Target, a site-specific DNA-methyltransferase (adenine-specific) from Enterobacterales: MRYPGGKGKCYQRLINLMPKHDTYIETHLGGGAVMRNKLPADRNIGIDLDQQVIDLWHGIDDVSCELVRGDAIAYLSTYSYQGNELVYADPP

Starting nanobody, numbered sequentially along the chain: EVQLVESGGGLVQPGGSLRLSCAASGRTSSTYFMGWYRQAPGKGRELVAGIFSSSGSTGYADSVKGRFTISRDNAKNTLYLQMNSLRPEDTAVYYCAFFPGGIIALGPGSLGYWGQGTLVTVSS

Backbone model:
């Protein structure tokens, strides 16, 4: 097991509430339970302030997402929205 | 079913300060994202500052770091934006937003709630 992703089904209710989107952005990636268990969008972006989290994800071959180390709000403030994005902004 | 009312905008000289308030009422949730957005004339809506419900942590656009402070008074259900060292480029309509569950989608199917906006004008 490479991720803490088997923690019951609380993320499933969250996923069921998500409207249709082509780009998924997760602001506090961490272990990425939602990112790993959600059906991937066309573009998937994981943000985490912790370099250790980013390094962990770089070592993973079976989940593809663009990785951003930094402040989520700083990233989102300059993001060019097209209306097809969904941001999950609920840190652990 | 959430209502947001912003206040505190106005005309201020460069270098001045303003404090924006966003009073929330109605049925809120314990898990959410709240943020201040702004829209300058002819520009899109820009996220300026946000607060994450679970940790209480905050974040800022690079353009306002060190000058703006977001805070929340849970007893009053009120979000604040303290704006110091204001500059002409801060001129915009400022909007408060509440996103239950922390799900931010700006297109169809959005669950977000927005206030009416409060105008901030920074001019000498």
């Amino acid at each position: 097991m490479r991720y803490p992703g088997g923690k019951g089904k609380c993320y499933q209710r969250l996923i069921n509430l998500m409207p249709k989107h082509d780009t998924y952005i997760e602001t506090h990636l961490g272990g990425g339970a939602v990112m790993r268990n959600k059906l991937p969008a066309d573009r998937n972006i994981g943000i985490d302030l912790d370099q250790q989290v980013i390094d962990l994800w770089h070592g993973i071959d079976d989940v593809s997402c663009e990785l951003v180390r930094g402040d989520a709000i700083a990233y989102l403030s300059t993001y060019s929205y097209q209306g097809n994005e969904l941001v999950y902004a609920d840190p652990p | 079913e959430v209502q947001l009312v912003e206040s505190g905008g106005g005309l201020v000289q460069p270098g001045g300060s303003l404090r924006l308030s966003c009073a929330a009422s109605g049925r809120t949730s314990s898990t959410y994202f709240m943020g201040w957005y702004r829209q300058a004339p002819g520009k899109g809506r820009e996220l300026v500052a946000g607060i994450f419900s679970s940790s209480g942590s905050t974040g800022y656009a690079d353009s306002v770091k060190g000058r703006f402070t977001i805070s929340r008074d849970n007893a009053k259900n009120t979000l604040y934006l303290q704006m110091n060292s204001l500059r002409p480029e801060d001129t915009a309509v400022y909007y408060c937003a509440f996103f239950p569950g922390g799900i931010i989608a700006l297109g169809p199917g959005s669950l977000g709630y927005w206030g009416q906006g409060t105008l901030v004008t920074v001019s000498s």

All structures and binding changes here are computed, and none has been confirmed by measurement.

## Round 1

The G102D+I103N variant is predicted to bind far more weakly than the starting design, our first template. In CDR3, G102 makes a backbone hydrogen bond with target A89, and I103 packs against target L14 and L86. The variant has no reliable pose. Polar asparagine probably suits those leucines poorly, but either edit could be responsible.

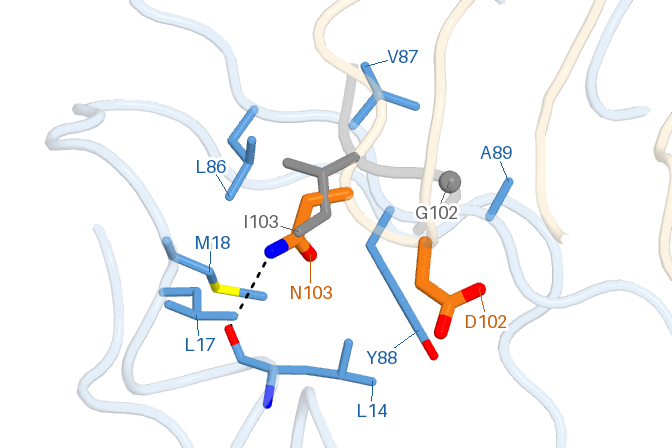
I103N and G102D near target L14, L86 and A89, with old side chains gray, new ones orange and target residues blue. The close-ups each come from a single predicted structure, whose polar contacts are dashed; the text goes by what most predictions agree on, which may be fewer bonds.

## Round 2

The F33Y+G102K+I103V change badly hurts predicted binding. F33, in CDR1, originally rests against target I73 and A89. The edits add a hydroxyl there, put a charge at 102 and shorten the hydrophobic side chain at 103. With no convincing pose, their effects can't be separated.

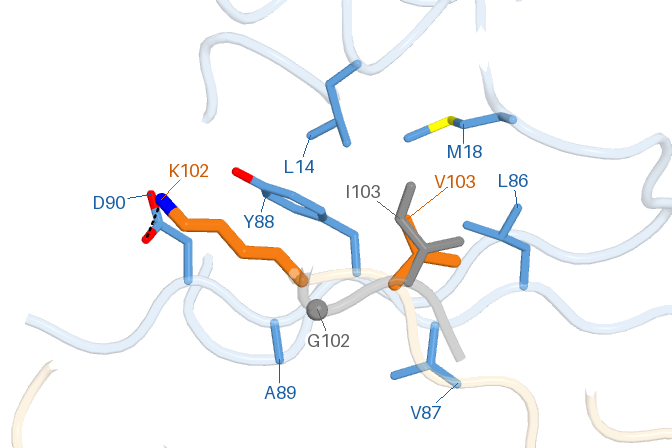
I103V and G102K near target L14, L86, A89 and D90.

## Round 3

Here's what F33Y+G50A+S53D does: it sharply lowers predicted affinity. Y33 keeps target A89 but loses I73, which CDR2's A50 only grazes, as glycine did. D53 gives up serine's light contact with target D90, perhaps through charge repulsion. Elsewhere, binder S54 loses its hydrogen bond to target P91's backbone, and binder I103 leaves target L14.

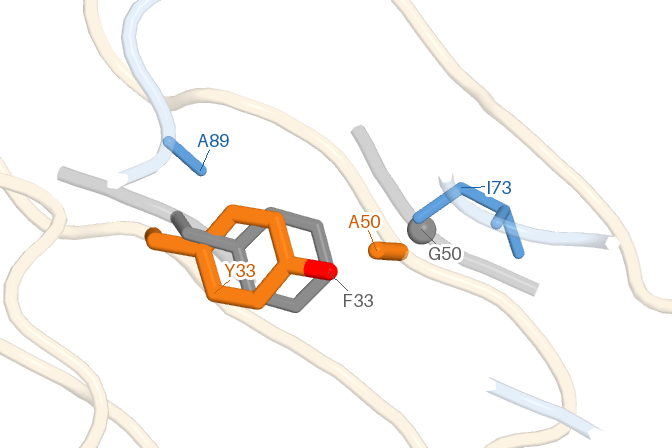
F33Y and G50A beside target I73 and A89.

## Round 4

With Y32M+L106R, the nanobody is expected to grip much worse. In the template, CDR1's Y32 only brushes target A89, while CDR3's L106 lies against target Y81. Trading that hydrophobic contact for a charge may be costly, though there is no dependable pose to check.

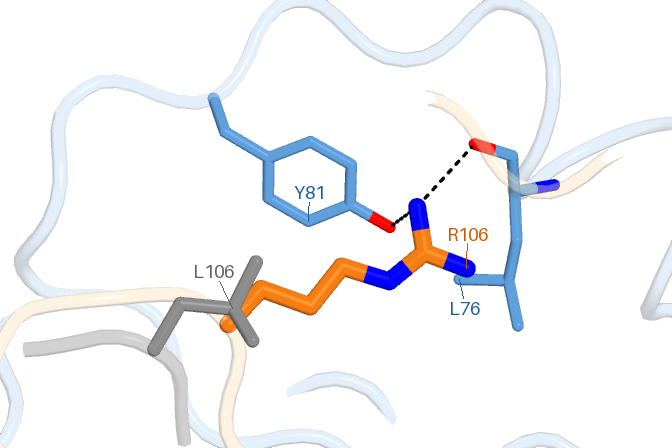
L106R near target L76 and Y81.

## Round 5

G50T comes with a large predicted affinity loss. G50 makes only slight contact with target I73, yet this edit alone leaves no trustworthy pose. My inference is that there is little room for a side chain here, which would also fit round 3.

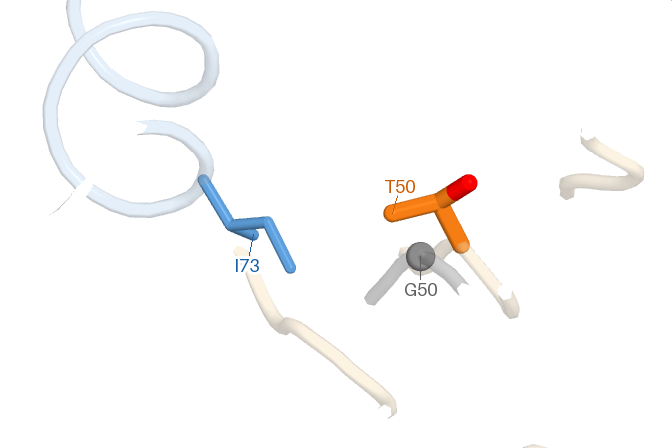
G50T beside target I73.

## Round 6

Against the template, L106M is modelled as about equivalent. Leucine's packing on target Y81 gives way to glancing contacts with target Y81 and E85. A flexible hydrophobic substitute seems tolerable, but the template keeps leucine.

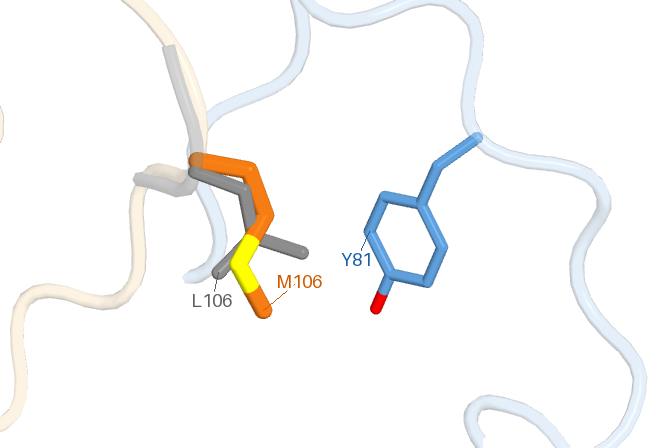
L106M beside target Y81.

## Round 7

The G50D+G101W variant loses a great deal of predicted strength and has no reliable pose. G50 sits by target I73, and CDR3's G101 skims target L14, Y88 and D90. Aspartate fills a spot where threonine already fared badly, so tryptophan's own effect is unclear.

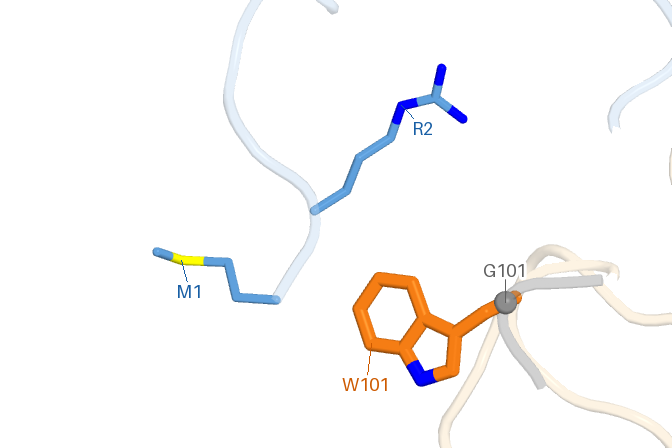
G101W with target M1 and R2.

## Round 8

The F52G+G101N+I103P change is very damaging to predicted binding, leaving no credible pose. It removes the CDR2 ring that packs against target H28, I73, A89 and P91. It also replaces a flexible glycine and puts proline at the contact with target L14 and L86. Any of these could contribute.

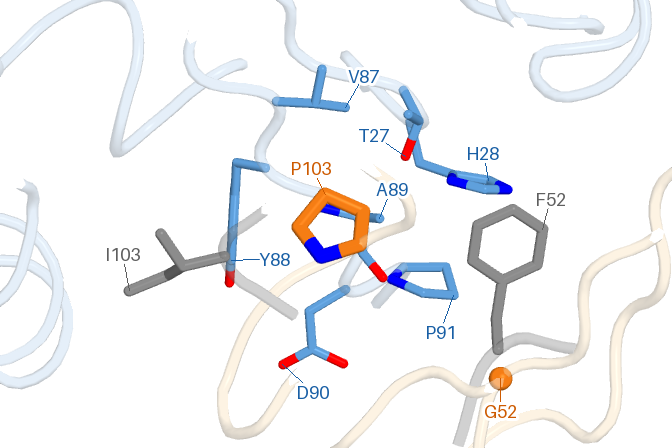
I103P and F52G laid onto the earlier design's pose, near target H28, Y88, A89 and P91.

## Round 9

What does I104R do? It lowers predicted affinity. Arginine preserves this CDR3 position's backbone hydrogen bond with target V87 but loses isoleucine's packing on that valine. Binder Y60 gains a hydrogen bond to target D71, and binder I103 picks up target Y88, apparently without making up for the missing hydrophobic contact.

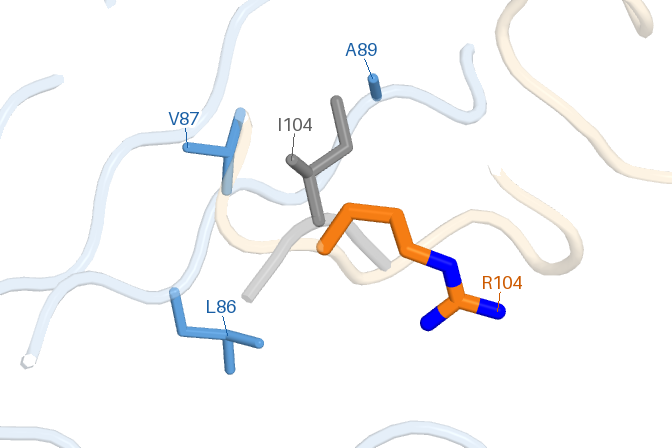
I104R near target L86, V87 and A89.

## Round 10

With T31I+S53V, the modelled grip is far weaker. CDR1's T31 packs against target D90, and CDR2's S53 lightly touches it. Swapping hydroxyls for greasy groups beside a carboxylate is plausibly unfavorable, but no reliable pose emerges to confirm that.

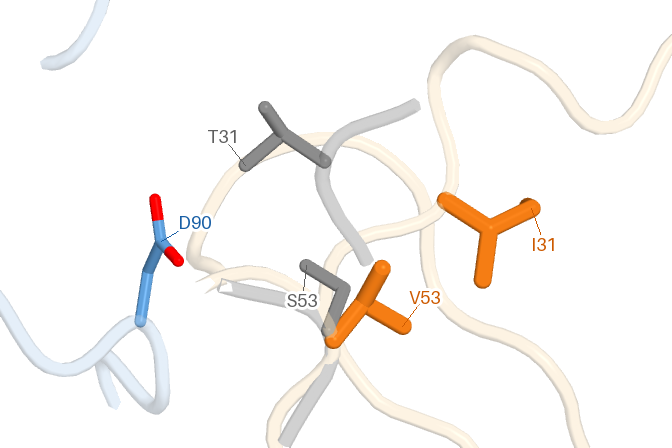
T31I and S53V laid onto the earlier design's pose, beside target D90.

## Round 11

S54R+A105E brings a predicted affinity gain and becomes the template. In CDR2, S54 hydrogen-bonded to target P91's backbone. R54 bonds to target D90's backbone instead and lies along D90, P91 and P92, placing positive charge near an acid. In CDR3, E105 packs on target P19, which alanine only brushed.

Binder F52 trades target P91 for T27 and D90, while binder I103 loses target L14. Either edit could account for the net gain.

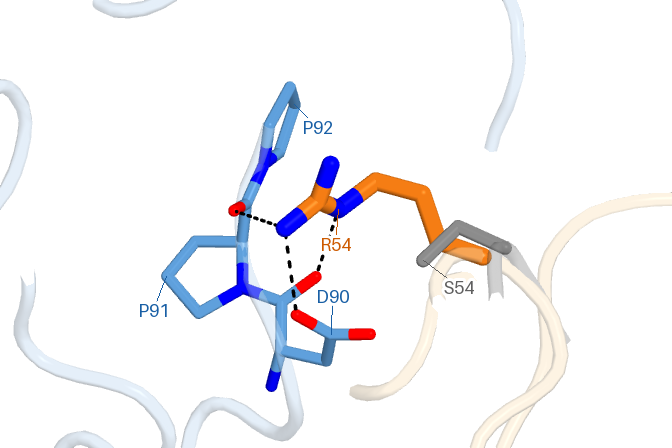
S54R beside target D90, P91 and P92.

## Round 12

Compared with the new template, T31Y+G59H+I104P is computed to be far worse, with no convincing pose. T31 has no steady contact by now, and CDR2's G59 just grazes target D71 and I73. Proline is a natural suspect, since it lacks the amide hydrogen that I104 can offer in backbone pairing with target V87, but it isn't tested alone.

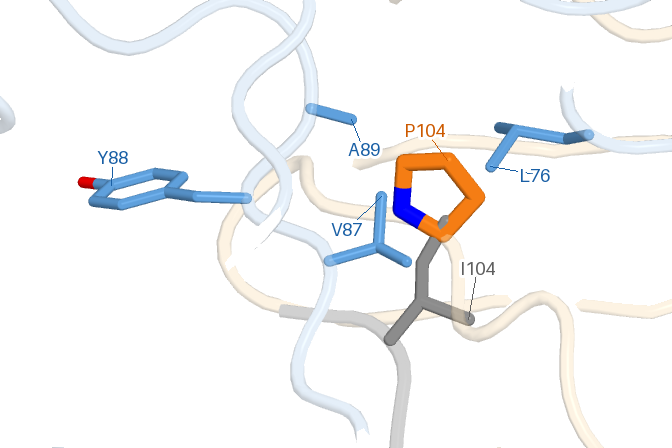
I104P laid onto the earlier design's pose, near target V87, Y88 and A89.

## Round 13

The I103L variant gains predicted strength and takes over as the template. Isoleucine was packing against target L86 and Y88. Leucine keeps both and also reaches target L14, L17 and M18. The isomers are similarly hydrophobic, so shape is the likely explanation: branching farther from the backbone seems to fit this patch better.

Binder L106 also picks up target L76, and binder P108 forms a backbone hydrogen bond to target Y81, although binder F33 loses target A89.

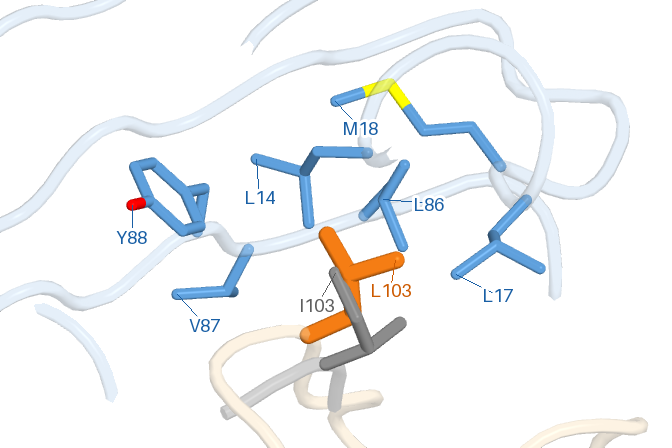
I103L among target L14, L17, M18, L86 and Y88.

## Round 14

The G102M+L111T change hurts predicted binding. M102 keeps the backbone bond with target A89 and adds packing on target Y88, A89 and D90. However, T111 in CDR3 abandons leucine's contact with target P19, and the template's new contacts from binder L106 and P108 disappear. Those losses may outweigh the added packing, so methionine isn't necessarily at fault.

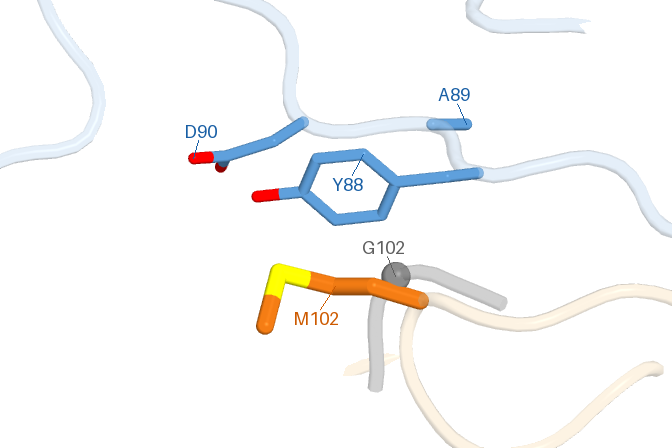
G102M beside target Y88, A89 and D90.

## Round 15

Here's the effect of L103D+I104T+L106P: predicted affinity falls steeply. The original side chains cover the target's L14 patch, its V87 and the surface around its Y81. The variant adopts a different pose, with D103 grazing target P92, T104 grazing target K7 and P106 making no steady contact. Stripping so much hydrophobic surface probably unseats CDR3.

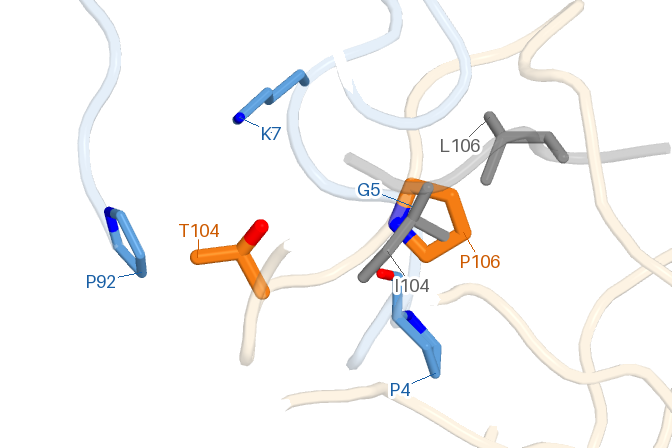
L106P and I104T with the old binder laid onto the new pose, near target P4, G5, K7 and P92.

## Round 16

With R54K+S55D+G102K, the nanobody is predicted to grip better, and all these edits enter the template. K54 retains the salt bridge that R54 now makes with target D90, adding a hydrogen bond to target P91's backbone and packing on P91 and P92. CDR2's D55 settles against target P91, which serine only brushed.

K102 keeps the backbone bond with target A89, packs on target Y88 and D90, and forms its own salt bridge to D90. Charge complementarity is a plausible reason for the gain, though no edit is isolated. G102K also appeared in round 2, so that loss may reflect its partner edits or the earlier template.

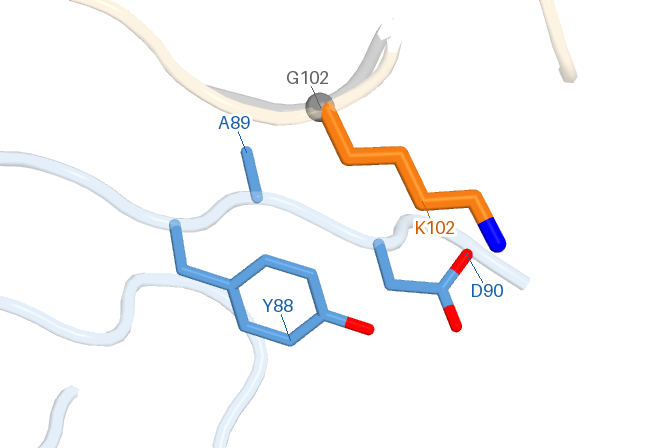
G102K beside target Y88, A89 and D90.

## Round 17

L106Y gives a large predicted affinity loss. Leucine nestles among target L76, Y79, Y81, E85 and V87, whereas tyrosine holds only Y81 and V87. Framework R45 loses its backbone bond with target Y81, and binder L103 loses target L17. The rigid ring probably fits poorly in a space that tolerated flexible methionine on the starting design.

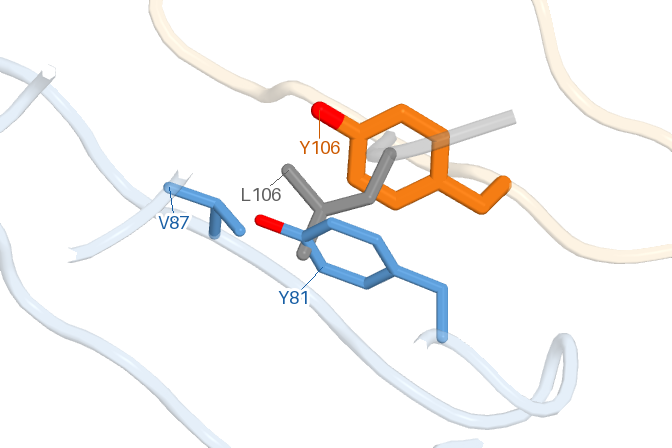
L106Y with the old binder laid onto the new pose, beside target Y81 and V87.

## The final design

The best design is the round 16 template, carrying S54K+S55D+G102K+I103L+A105E. It is predicted to bind far better than the start, with a confidently modelled interface.

Final sequence: EVQLVESGGGLVQPGGSLRLSCAASGRTSSTYFMGWYRQAPGKGRELVAGIFSKDGSTGYADSVKGRFTISRDNAKNTLYLQMNSLRPEDTAVYYCAFFPGKLIELGPGSLGYWGQGTLVTVSS

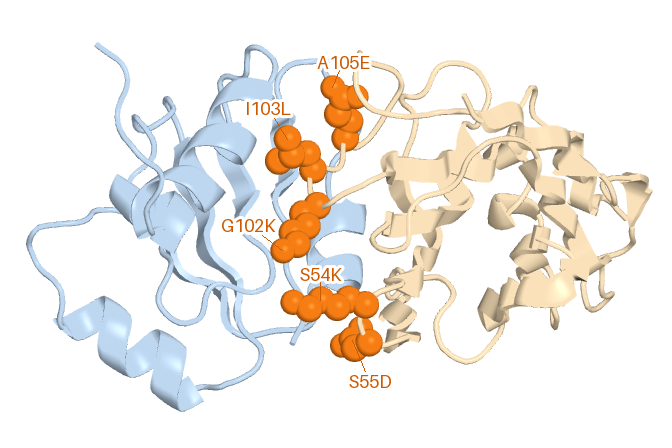
The final complex, with the target pale blue, the binder pale orange and side chains that differ from the start as orange spheres.

## What this target wants

The predictions favor a hydrophobic CDR3 whose backbone pairs with target V87 and A89, through binder positions 104 and 102. Leucine at 103 suits the target's L14, L17, M18 and Y88 patch, and isoleucine at 104 covers target V87. Leucine at 106 fills the space by target L76, Y79 and Y81, while binder L111 rests on target P19.

Around target D90 they favor positive charge, supplied by lysines at 54 and 102, with binder D55 against target P91, although these arrived together. Binder F33, L47 and F52 cover target I73, and the backbones of binder G44, R45 and P108 hold target S80 and Y81.

The clearest things to avoid, each predicted to weaken binding on its own, are threonine in place of G50, arginine at 104 and tyrosine at 106. Prolines at the CDR3 contacts and polar residues at 103 also look unfavorable, but appear only alongside other edits.